The target was a PilZ domain-containing protein from Hoeflea.

Target sequence: MQPKKHALTQLGENRSPNRVYARRDTNCPVIVHVRKRNAEERIAVPSWMVNICEDGCLITSDYLPYKVEDVYIIIPGFGSKVHGLVKNQGKFTLNIKFSTLLPADIVDKVARIKTIAKT

Starting nanobody, numbered sequentially along the chain: EVQLVESGGGLVQPGGSLTLSCAASGFTSSILFMAWYRQAPGKKRELVAGVLRRGRTRYMDSVKGRFTISRDNAKNSVYLQMNSLRAEDTAVYYCAAWGAVNVDGFKSYWGQGTLVTVSS

Here is the predicted structure of the unmutated complex.
């Protein structure tokens, strides 16, 4: 028995002290319709969803235009588009805050697409 | 009509190799991404490997370094090179593809599956 007592204490009550909803890891394929700032047109960007919770997600893609402002996300098997605003953008990533909370059961279904393998 | 046709499954010994192929036909627009999934008896279907249109790949951890996914956009085809096969790789392997069906619509399409058996 070798667990450290502090580590067990730190596993206490929350997965992340600053989050309202726990993020679930996923490998869900999604289509993200991105809109750049000051543009009307949307560009369809095939993507992988890295994680998701009720109020947001992280996606990765092999191409993103500059200054994405908002997105619609198409999740296979989900009947409606999901709207979100970009909180932060990396070269191949978007951190998205959903405009409306997703139901927890939808989030859990997406999360069943497990294991993100590094490329 | 959209069709995905897998080939290349079969019986191999541990340590052997197989190449799975999947040809997609009937798409009226470009295929946005392609993937291989697998389902072993009594287990959930899981992503094995996927590839985006410009070539970015993802692999499940247990196959990384042994399997290689590639796609040929001109032929609407995806391939899975499987090396160093293990008994736990035994499963029905499914090809999947996603394509646009209208301005805002996308649909996934699935093949019928090809059986891979890794056994002595």
């Amino acid at each position: 028995m070798q667990p450290k007592k502090h580590a067990l204490t730190q596993l206490g009550e929350n997965r992340s002290p600053n989050r309202v909803y726990a993020r679930r890891d996923t490998n869900c394929p999604v289509i993200v319709h991105v809109r750049k700032r000051n543009a009307e047109e949307r560009i369809a960007v095939p993507s992988w969803m890295v994680n998701i919770c009720e109020d947001g997600c992280l996606i990765t893609s092999d191409y993103l235009p500059y200054k994405v402002e908002d997105v619609y996300i198409i999740i296979p098997g989900f009947g409606s588009k999901v709207h979100g605003l970009v909180k932060n953008q990396g070269k191949f990533t978007l951190n998205i805050k959903f405009s409306t909370l997703l139901p927890a059961d939808i989030v859990d279904k997406v999360a069943r697409i497990k294991t993100i393998a590094k490329t | 009509e959209v069709q995905l046709v897998e080939s290349g499954g079969g019986l191999v010994q541990p340590g052997g190799s197989l190449t799975l192929s999947c040809a997609a036909s009937g798409f009226t627009s470009s295929i946005l991404f392609m993937a291989w999934y697998r389902q072993a008896p009594g287990k959930k279907r899981e992503l094995v490997a996927g590839v985006l249109r410009r070539g970015r790949t993802r692999y499940m951890d247990s196959v990384k370094g042994r399997f290689t996914i590639s796609r040929d956009n001109a032929k609407n085809s995806v391939y899975l090179q499987m090396n160093s096969l293990r008994a736990e790789d035994t499963a029905v392997y499914y090809c999947a593809a996603w394509g646009a069906v209208n301005v805002d619509g996308f649909k996934s399409y699935w093949g019928q599956g090809t059986l891979v058996t890794v056994s002595s």

All structures and changes in binding were computed, not measured in the laboratory.

## Round 1: G50R

The first swap put arginine in place of the binder's Gly50, a CDR2 residue that grazed target Trp48. Assessment of G50R suggested poorer predicted binding. The complex could not be modelled reliably, perhaps because a long, charged side chain had no room there. The starting sequence remained the working design.

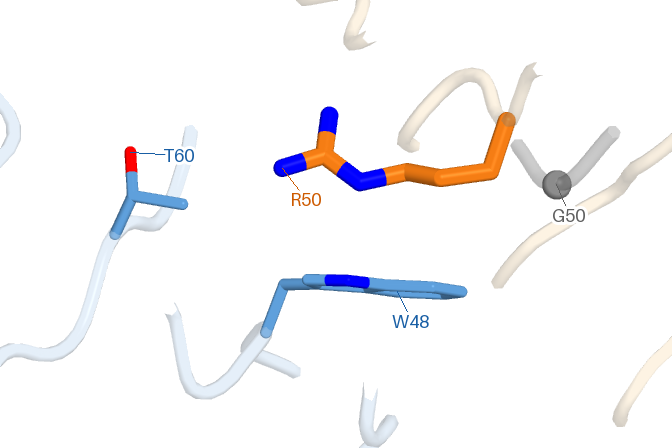
G50R near target Trp48 and Thr60, with the old residue in gray, the new in orange and the target's residues in blue. Throughout, dashed lines are the polar contacts of just the one model drawn; the text counts only contacts that most of the models share.

## Round 2: L52V/T57V

In CDR2, Leu52 lay against target Pro46, Trp48, Ser61 and Asp62, while binder Thr57 made no lasting contact. With L52V/T57V, predicted association was strongly disfavored relative to the working design. No dependable structure emerged. Valine may have been too short for the patch leucine covered, although neither swap was tested alone.

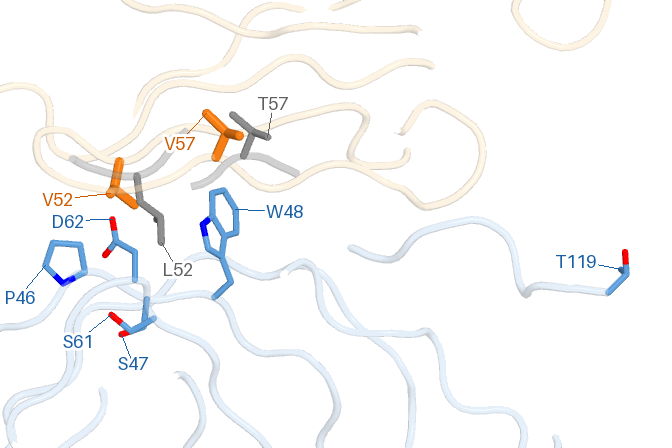
L52V/T57V, with target residues including Pro46, Trp48 and Asp62.

## Round 3: G50M

Methionine replaced Gly50, which lightly touched target Trp48. This variant was predicted to be a weaker binder, and its placement was uncertain. Since charged and neutral replacements both lost ground, size was a likelier cause than charge.

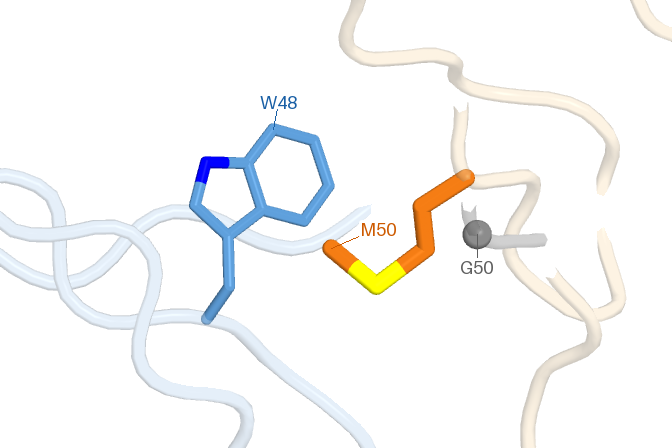
G50M beside target Trp48.

## Round 4: F33I

In CDR1, Phe33 rested on target Pro29, Ile31 and Pro46. Modelling F33I suggested better binding, and the swap was kept. Isoleucine retained both prolines and exchanged target Ile31 for Trp48. A compact, branched side chain probably fitted this nonpolar surface better than a broad ring.

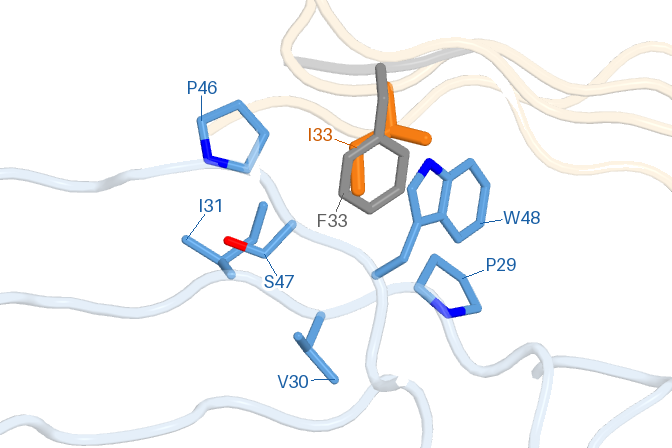
F33I among target Pro29, Ile31, Pro46 and Trp48.

## Round 5: R56L/F106M

Binder Arg56 hydrogen-bonded to the backbone of target Ser61 and also touched Asp62 and Phe92. In CDR3, Phe106 covered target Ile31, Ile74 and Pro76. With R56L/F106M, predicted association was favored over the working design, and both swaps were adopted.

Leu56 lay against target Trp48, Thr60, Ser61 and Asp62, forming backbone hydrogen bonds to Trp48 and Asp62, while Met106 kept phenylalanine's partners. Closer seating of CDR2 may have helped, but the two contributions could not be separated.

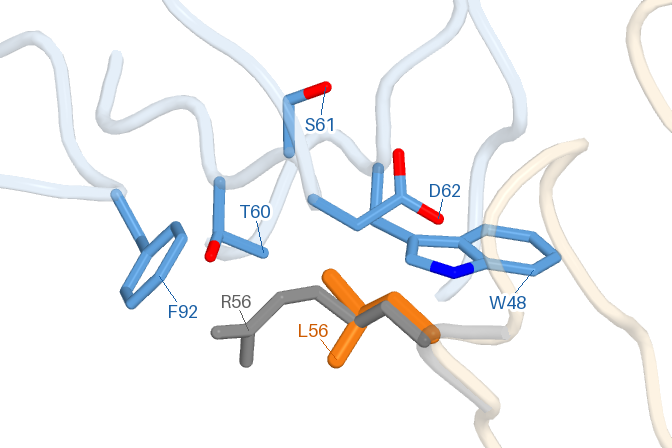
R56L with target Trp48, Thr60, Ser61, Asp62 and Phe92.

## Round 6: I33L/G55H

Binder Ile33 touched target Pro29 and Pro46, and binder Gly55 made a backbone hydrogen bond to target Asp62. The I33L/G55H variant was predicted to bind far more weakly. It gave no trustworthy structure, so contacts could not explain the loss. Histidine may have strained a turn suited to glycine.

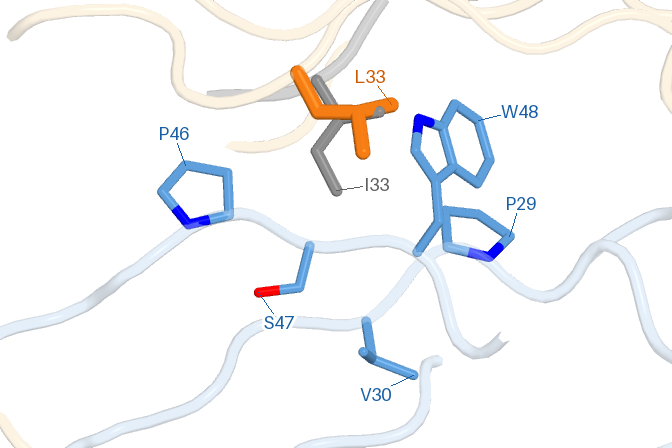
I33L near target Pro29, Pro46 and Trp48.

## Round 7: V103P

In CDR3, Val103 made a backbone hydrogen bond to target His33. Calculations on V103P suggested better binding, and proline was carried forward. The bond survived, binder Gly105 added another to His33, and binder Asp104 settled against target Lys81. Proline restricts backbone rotation and probably steadied the loop in a suitable shape.

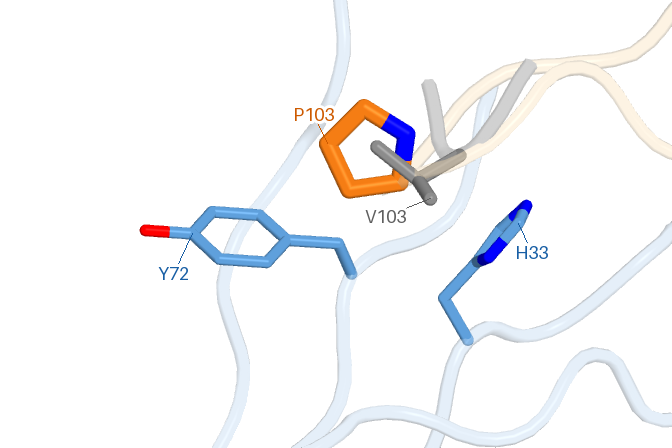
V103P with target His33 and Tyr72.

## Round 8: I33Y/D104Q

Binder Ile33 sat on target Pro29 and Pro46, while binder Asp104 touched target His33 and formed a salt bridge with Lys81. For I33Y/D104Q, predicted association was heavily disfavored, and no reliable arrangement was found. Restoring a bulky ring, removing the negative charge, or both could have been responsible.

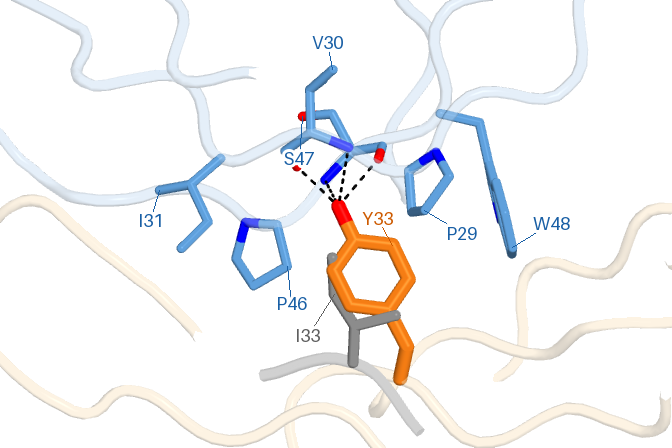
I33Y near target Pro29, Ile31, Pro46 and Trp48.

## Round 9: L52F/D104Y

Binder Leu52 spanned target Pro46, Ser47, Trp48, Ser61 and Asp62, and binder Asp104 paired with target Lys81. The L52F/D104Y variant was computed to be a much weaker binder. Phe52 traded target Pro46 for Thr60, Tyr104 kept only target His33, and CDR2 lost backbone bonds. Crowding and the missing salt bridge were both plausible causes.

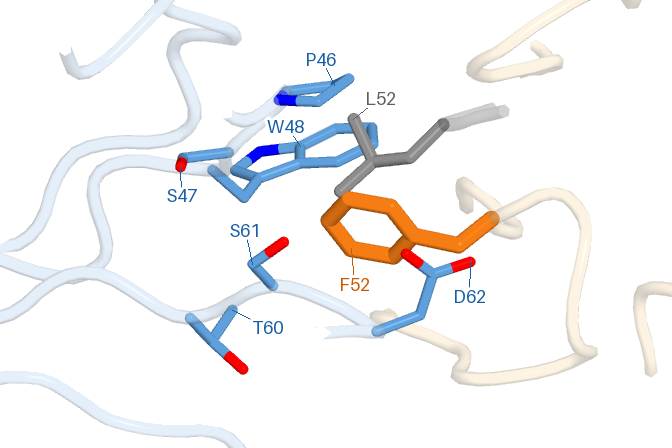
L52F among target Pro46, Trp48, Thr60 and Asp62.

## Round 10: I33M/T57V

Binder Ile33 contacted target Pro29 and Pro46, and binder Thr57 brushed target Trp48. Modelling I33M/T57V suggested poorer binding. Met33 reached Trp48, Val57 made no stable contact, and the binder shifted, taking Leu52 off target Pro46 and Ser47. Either swap may have disturbed the seating of CDR2.

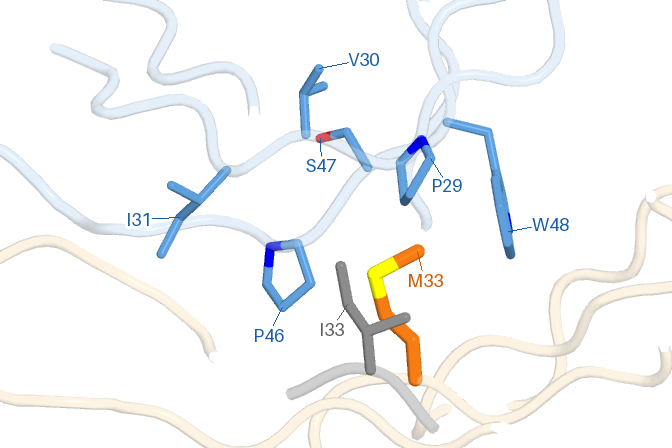
I33M with target Pro29, Pro46 and Trp48.

## Round 11: R54G/R58L

Binder Arg54 lay on target Asp62 and Tyr63. Binder Arg58 touched target Trp48 and hydrogen-bonded to Asn27 and the Thr26 backbone. With R54G/R58L, predicted association fell far below that of the working design. Gly54 kept only the backbone bond to Asp62, and Leu58 touched Asn27 and Trp48 without hydrogen bonding. Losing both packing and polar contacts probably mattered.

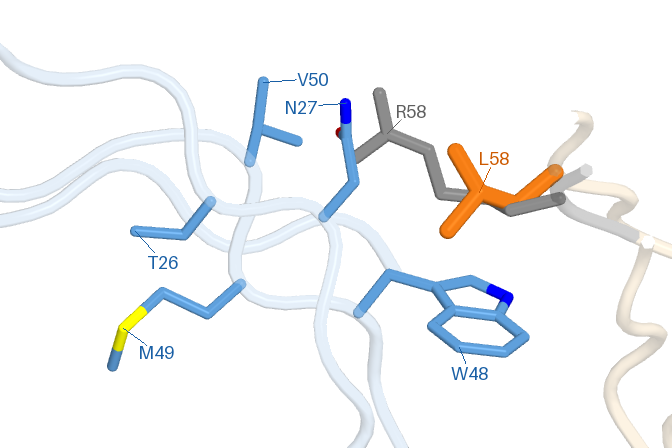
R58L near target Thr26, Asn27 and Trp48.

## Round 12: L52V/S108P

Binder Leu52 stretched from target Pro46 across to Asp62, while Ser108 in CDR3 grazed target Thr119. The L52V/S108P variant was predicted to be far weaker. Val52 reached only target Pro46 and Trp48, Pro108 met target Ile116, and the salt bridge to target Lys81 disappeared. Valine may have underfilled its site while proline distorted CDR3.

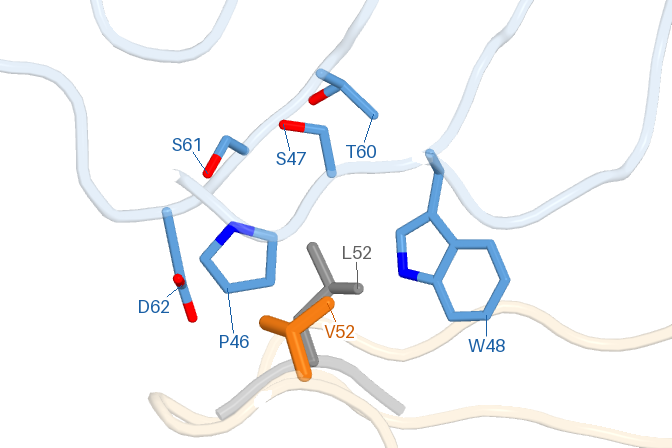
L52V with target Pro46, Trp48, Ser61 and Asp62.

## Round 13: G99T/S108A

In CDR3, Gly99 and Ser108 made glancing contact with target Ile31 and Thr119, respectively. Calculations on G99T/S108A suggested better binding, and both swaps joined the working design. Thr99 still only brushed Ile31, but Ala108 formed a backbone hydrogen bond to Thr119, and binder Met106 gained target Val30. The pair probably adjusted the loop's shape, with neither swap's share established.

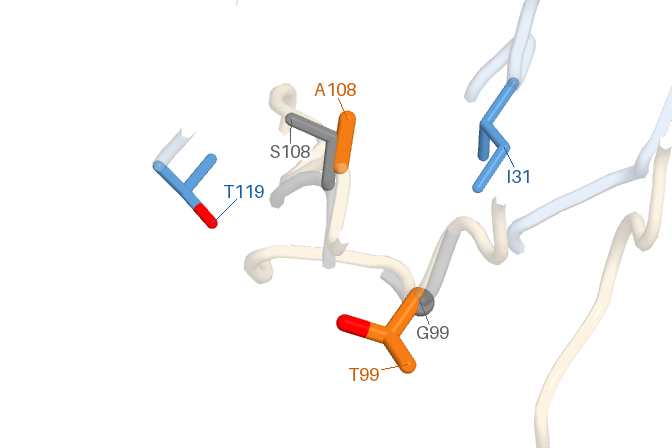
G99T/S108A with target Ile31 and Thr119.

## Round 14: R58W/D104H

Binder Arg58 now rested on target Asn27 and Trp48, and binder Asp104 touched target Tyr72 while pairing with Lys81. For R58W/D104H, predicted association was strongly disfavored. The binder could not be placed with confidence, possibly because of tryptophan's bulk or the loss of aspartate's charge.

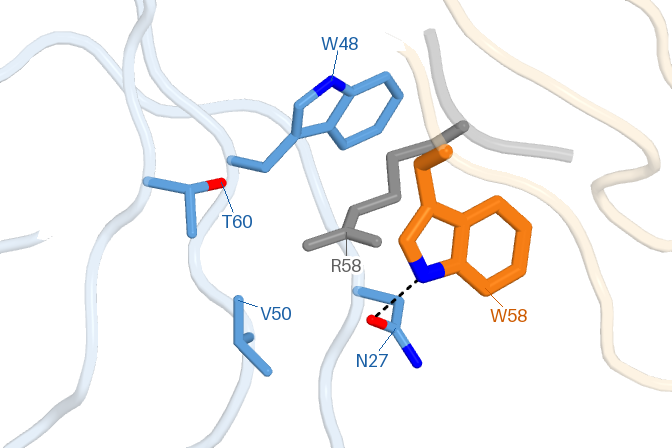
R58W near target Asn27, Trp48, Val50 and Thr60.

## Round 15: R58H/G105T

Binder Arg58 contacted target Asn27 and Trp48, and binder Gly105 had a backbone hydrogen bond to target His33. The R58H/G105T variant was expected to bind much more weakly. His58 held no stable contact, and Thr105 lost the bond and merely skimmed target Ile31. Either loss could have contributed.

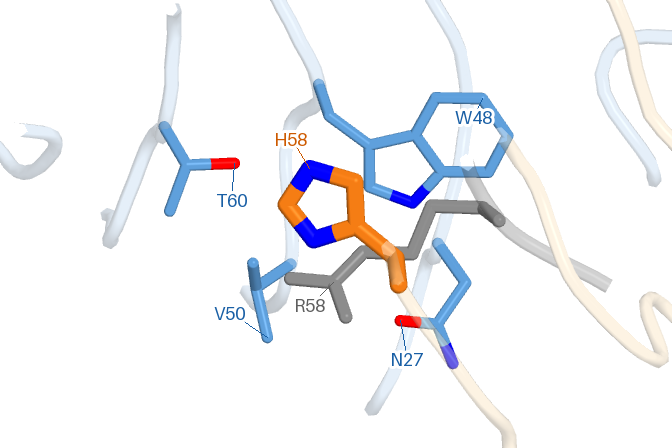
R58H with target Asn27, Trp48, Val50 and Thr60.

## Round 16: G105T

Binder Gly105, bonded to target His33, was next changed on its own. Modelling G105T suggested far poorer binding. The backbone bond vanished again, and threonine only grazed target Ile74. This swap alone was thus enough for a large loss, probably because the loop needed glycine's small size or backbone freedom.

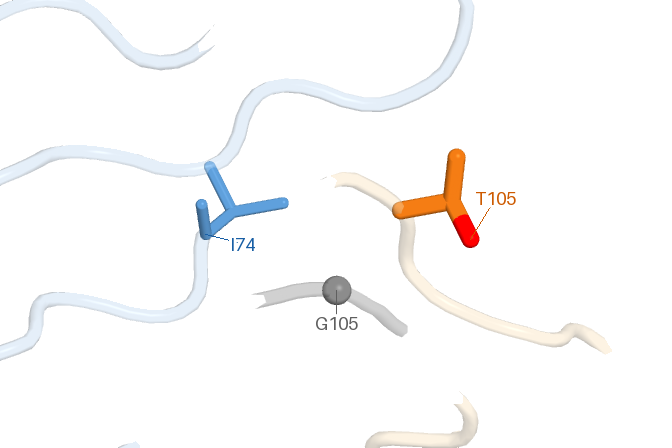
G105T near target Ile74, with the old binder laid onto the new pose.

## Round 17: Y109S

Tyr109 in CDR3 had no persistent contact with the target. With Y109S, predicted association was sharply disfavored. Serine made no steady contact either, yet binder Pro103 and Gly105 lost their bonds to target His33. The tyrosine ring may have supported the loop from within the nanobody.

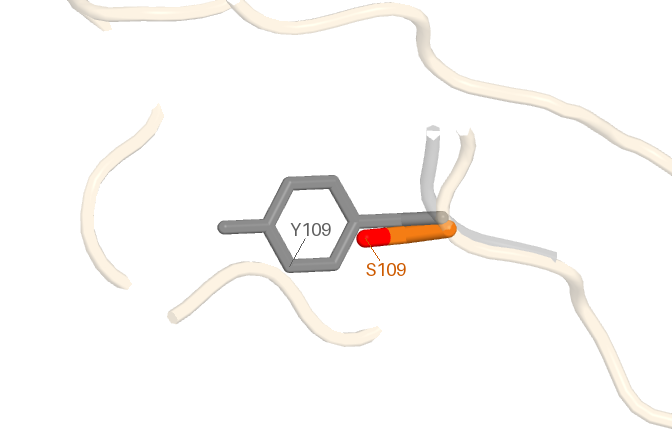
Y109S, with the old binder laid onto the new pose and no target residue near enough to draw.

## Round 18: M106L

Binder Met106 nestled against target Val30, Ile31 and Ile74. The M106L variant was predicted to be a far weaker binder. Leucine exchanged target Ile74 for Pro76, and binder Leu56 and Gly105 lost backbone bonds to target Trp48 and His33, respectively. Methionine's flexible, unbranched chain probably followed this surface more easily.

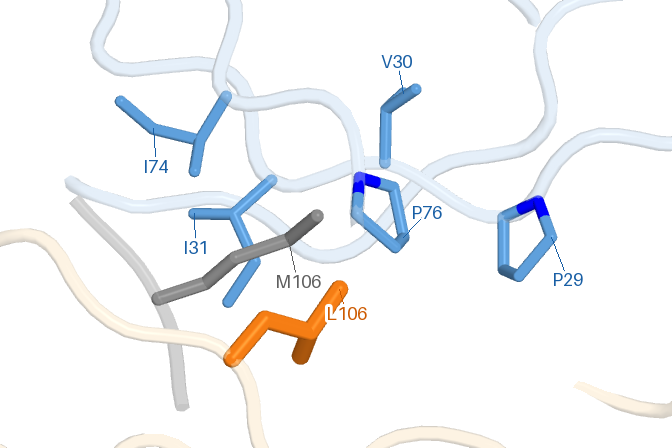
M106L among target Val30, Ile31, Ile74 and Pro76.

## Round 19: L52M/T57W

Binder Leu52 covered the patch around target Trp48, a residue that binder Thr57 only skimmed. Calculations on L52M/T57W suggested much poorer binding. Methionine kept leucine's partners and tryptophan found no steady one, but the binder moved, and its Leu32 and Ile33 left target Ile31 and Pro46, respectively. Either replacement may have unseated the neighboring loop.

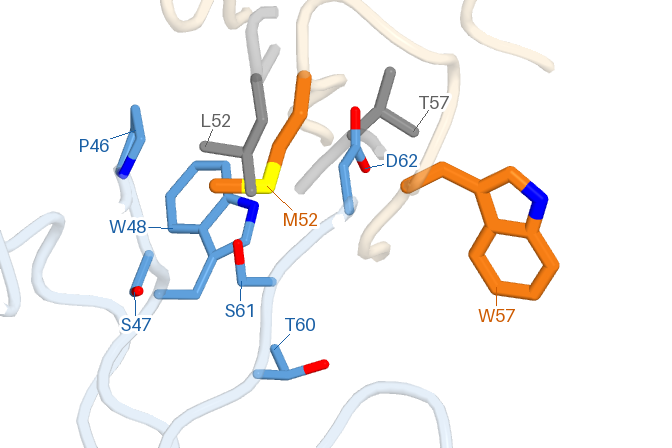
L52M/T57W with target Pro46, Trp48, Ser61 and Asp62.

## The resulting design

The best design carried F33I/R56L/G99T/V103P/F106M/S108A and was predicted to bind far better than the start.

Its sequence was: EVQLVESGGGLVQPGGSLTLSCAASGFTSSILIMAWYRQAPGKKRELVAGVLRRGLTRYMDSVKGRFTISRDNAKNSVYLQMNSLRAEDTAVYYCAAWTAVNPDGMKAYWGQGTLVTVSS

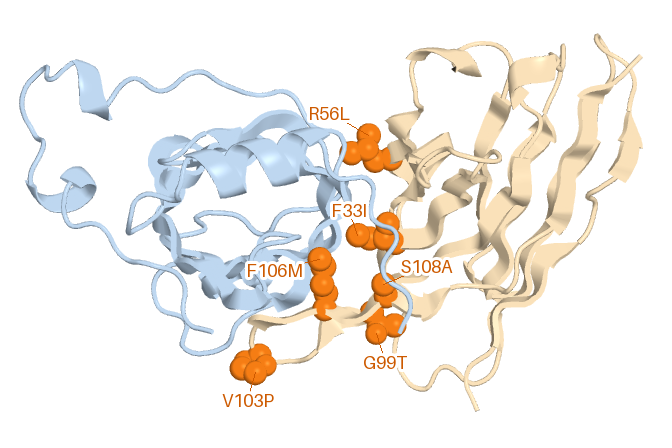
The final complex, with the target in pale blue, the binder in pale orange and side chains that differ from the start as orange spheres.

The predictions favored aliphatic side chains of closely matched shape on the target surface around Pro29, Pro46 and Trp48: binder Leu32, Ile33, Leu52 and Leu56. Beside them, binder residues 54 to 56 made backbone hydrogen bonds to target Asp62, and the long Arg58 reached target Asn27 and Trp48.

In CDR3, they favored a rigid Pro103 and a small Gly105 for backbone bonding to target His33, an acidic Asp104 opposite target Lys81, and a flexible, nonpolar Met106 on target Val30, Ile31 and Ile74. Binder Thr99 and Ala108 were favored as a pair.

The clearest changes to avoid in the binder were long side chains at 50, threonine at 105, leucine at 106 and trimming Tyr109 to serine. Replacing Leu52, Arg58 or Asp104 also always accompanied much poorer predicted binding, although those positions were changed only in paired swaps.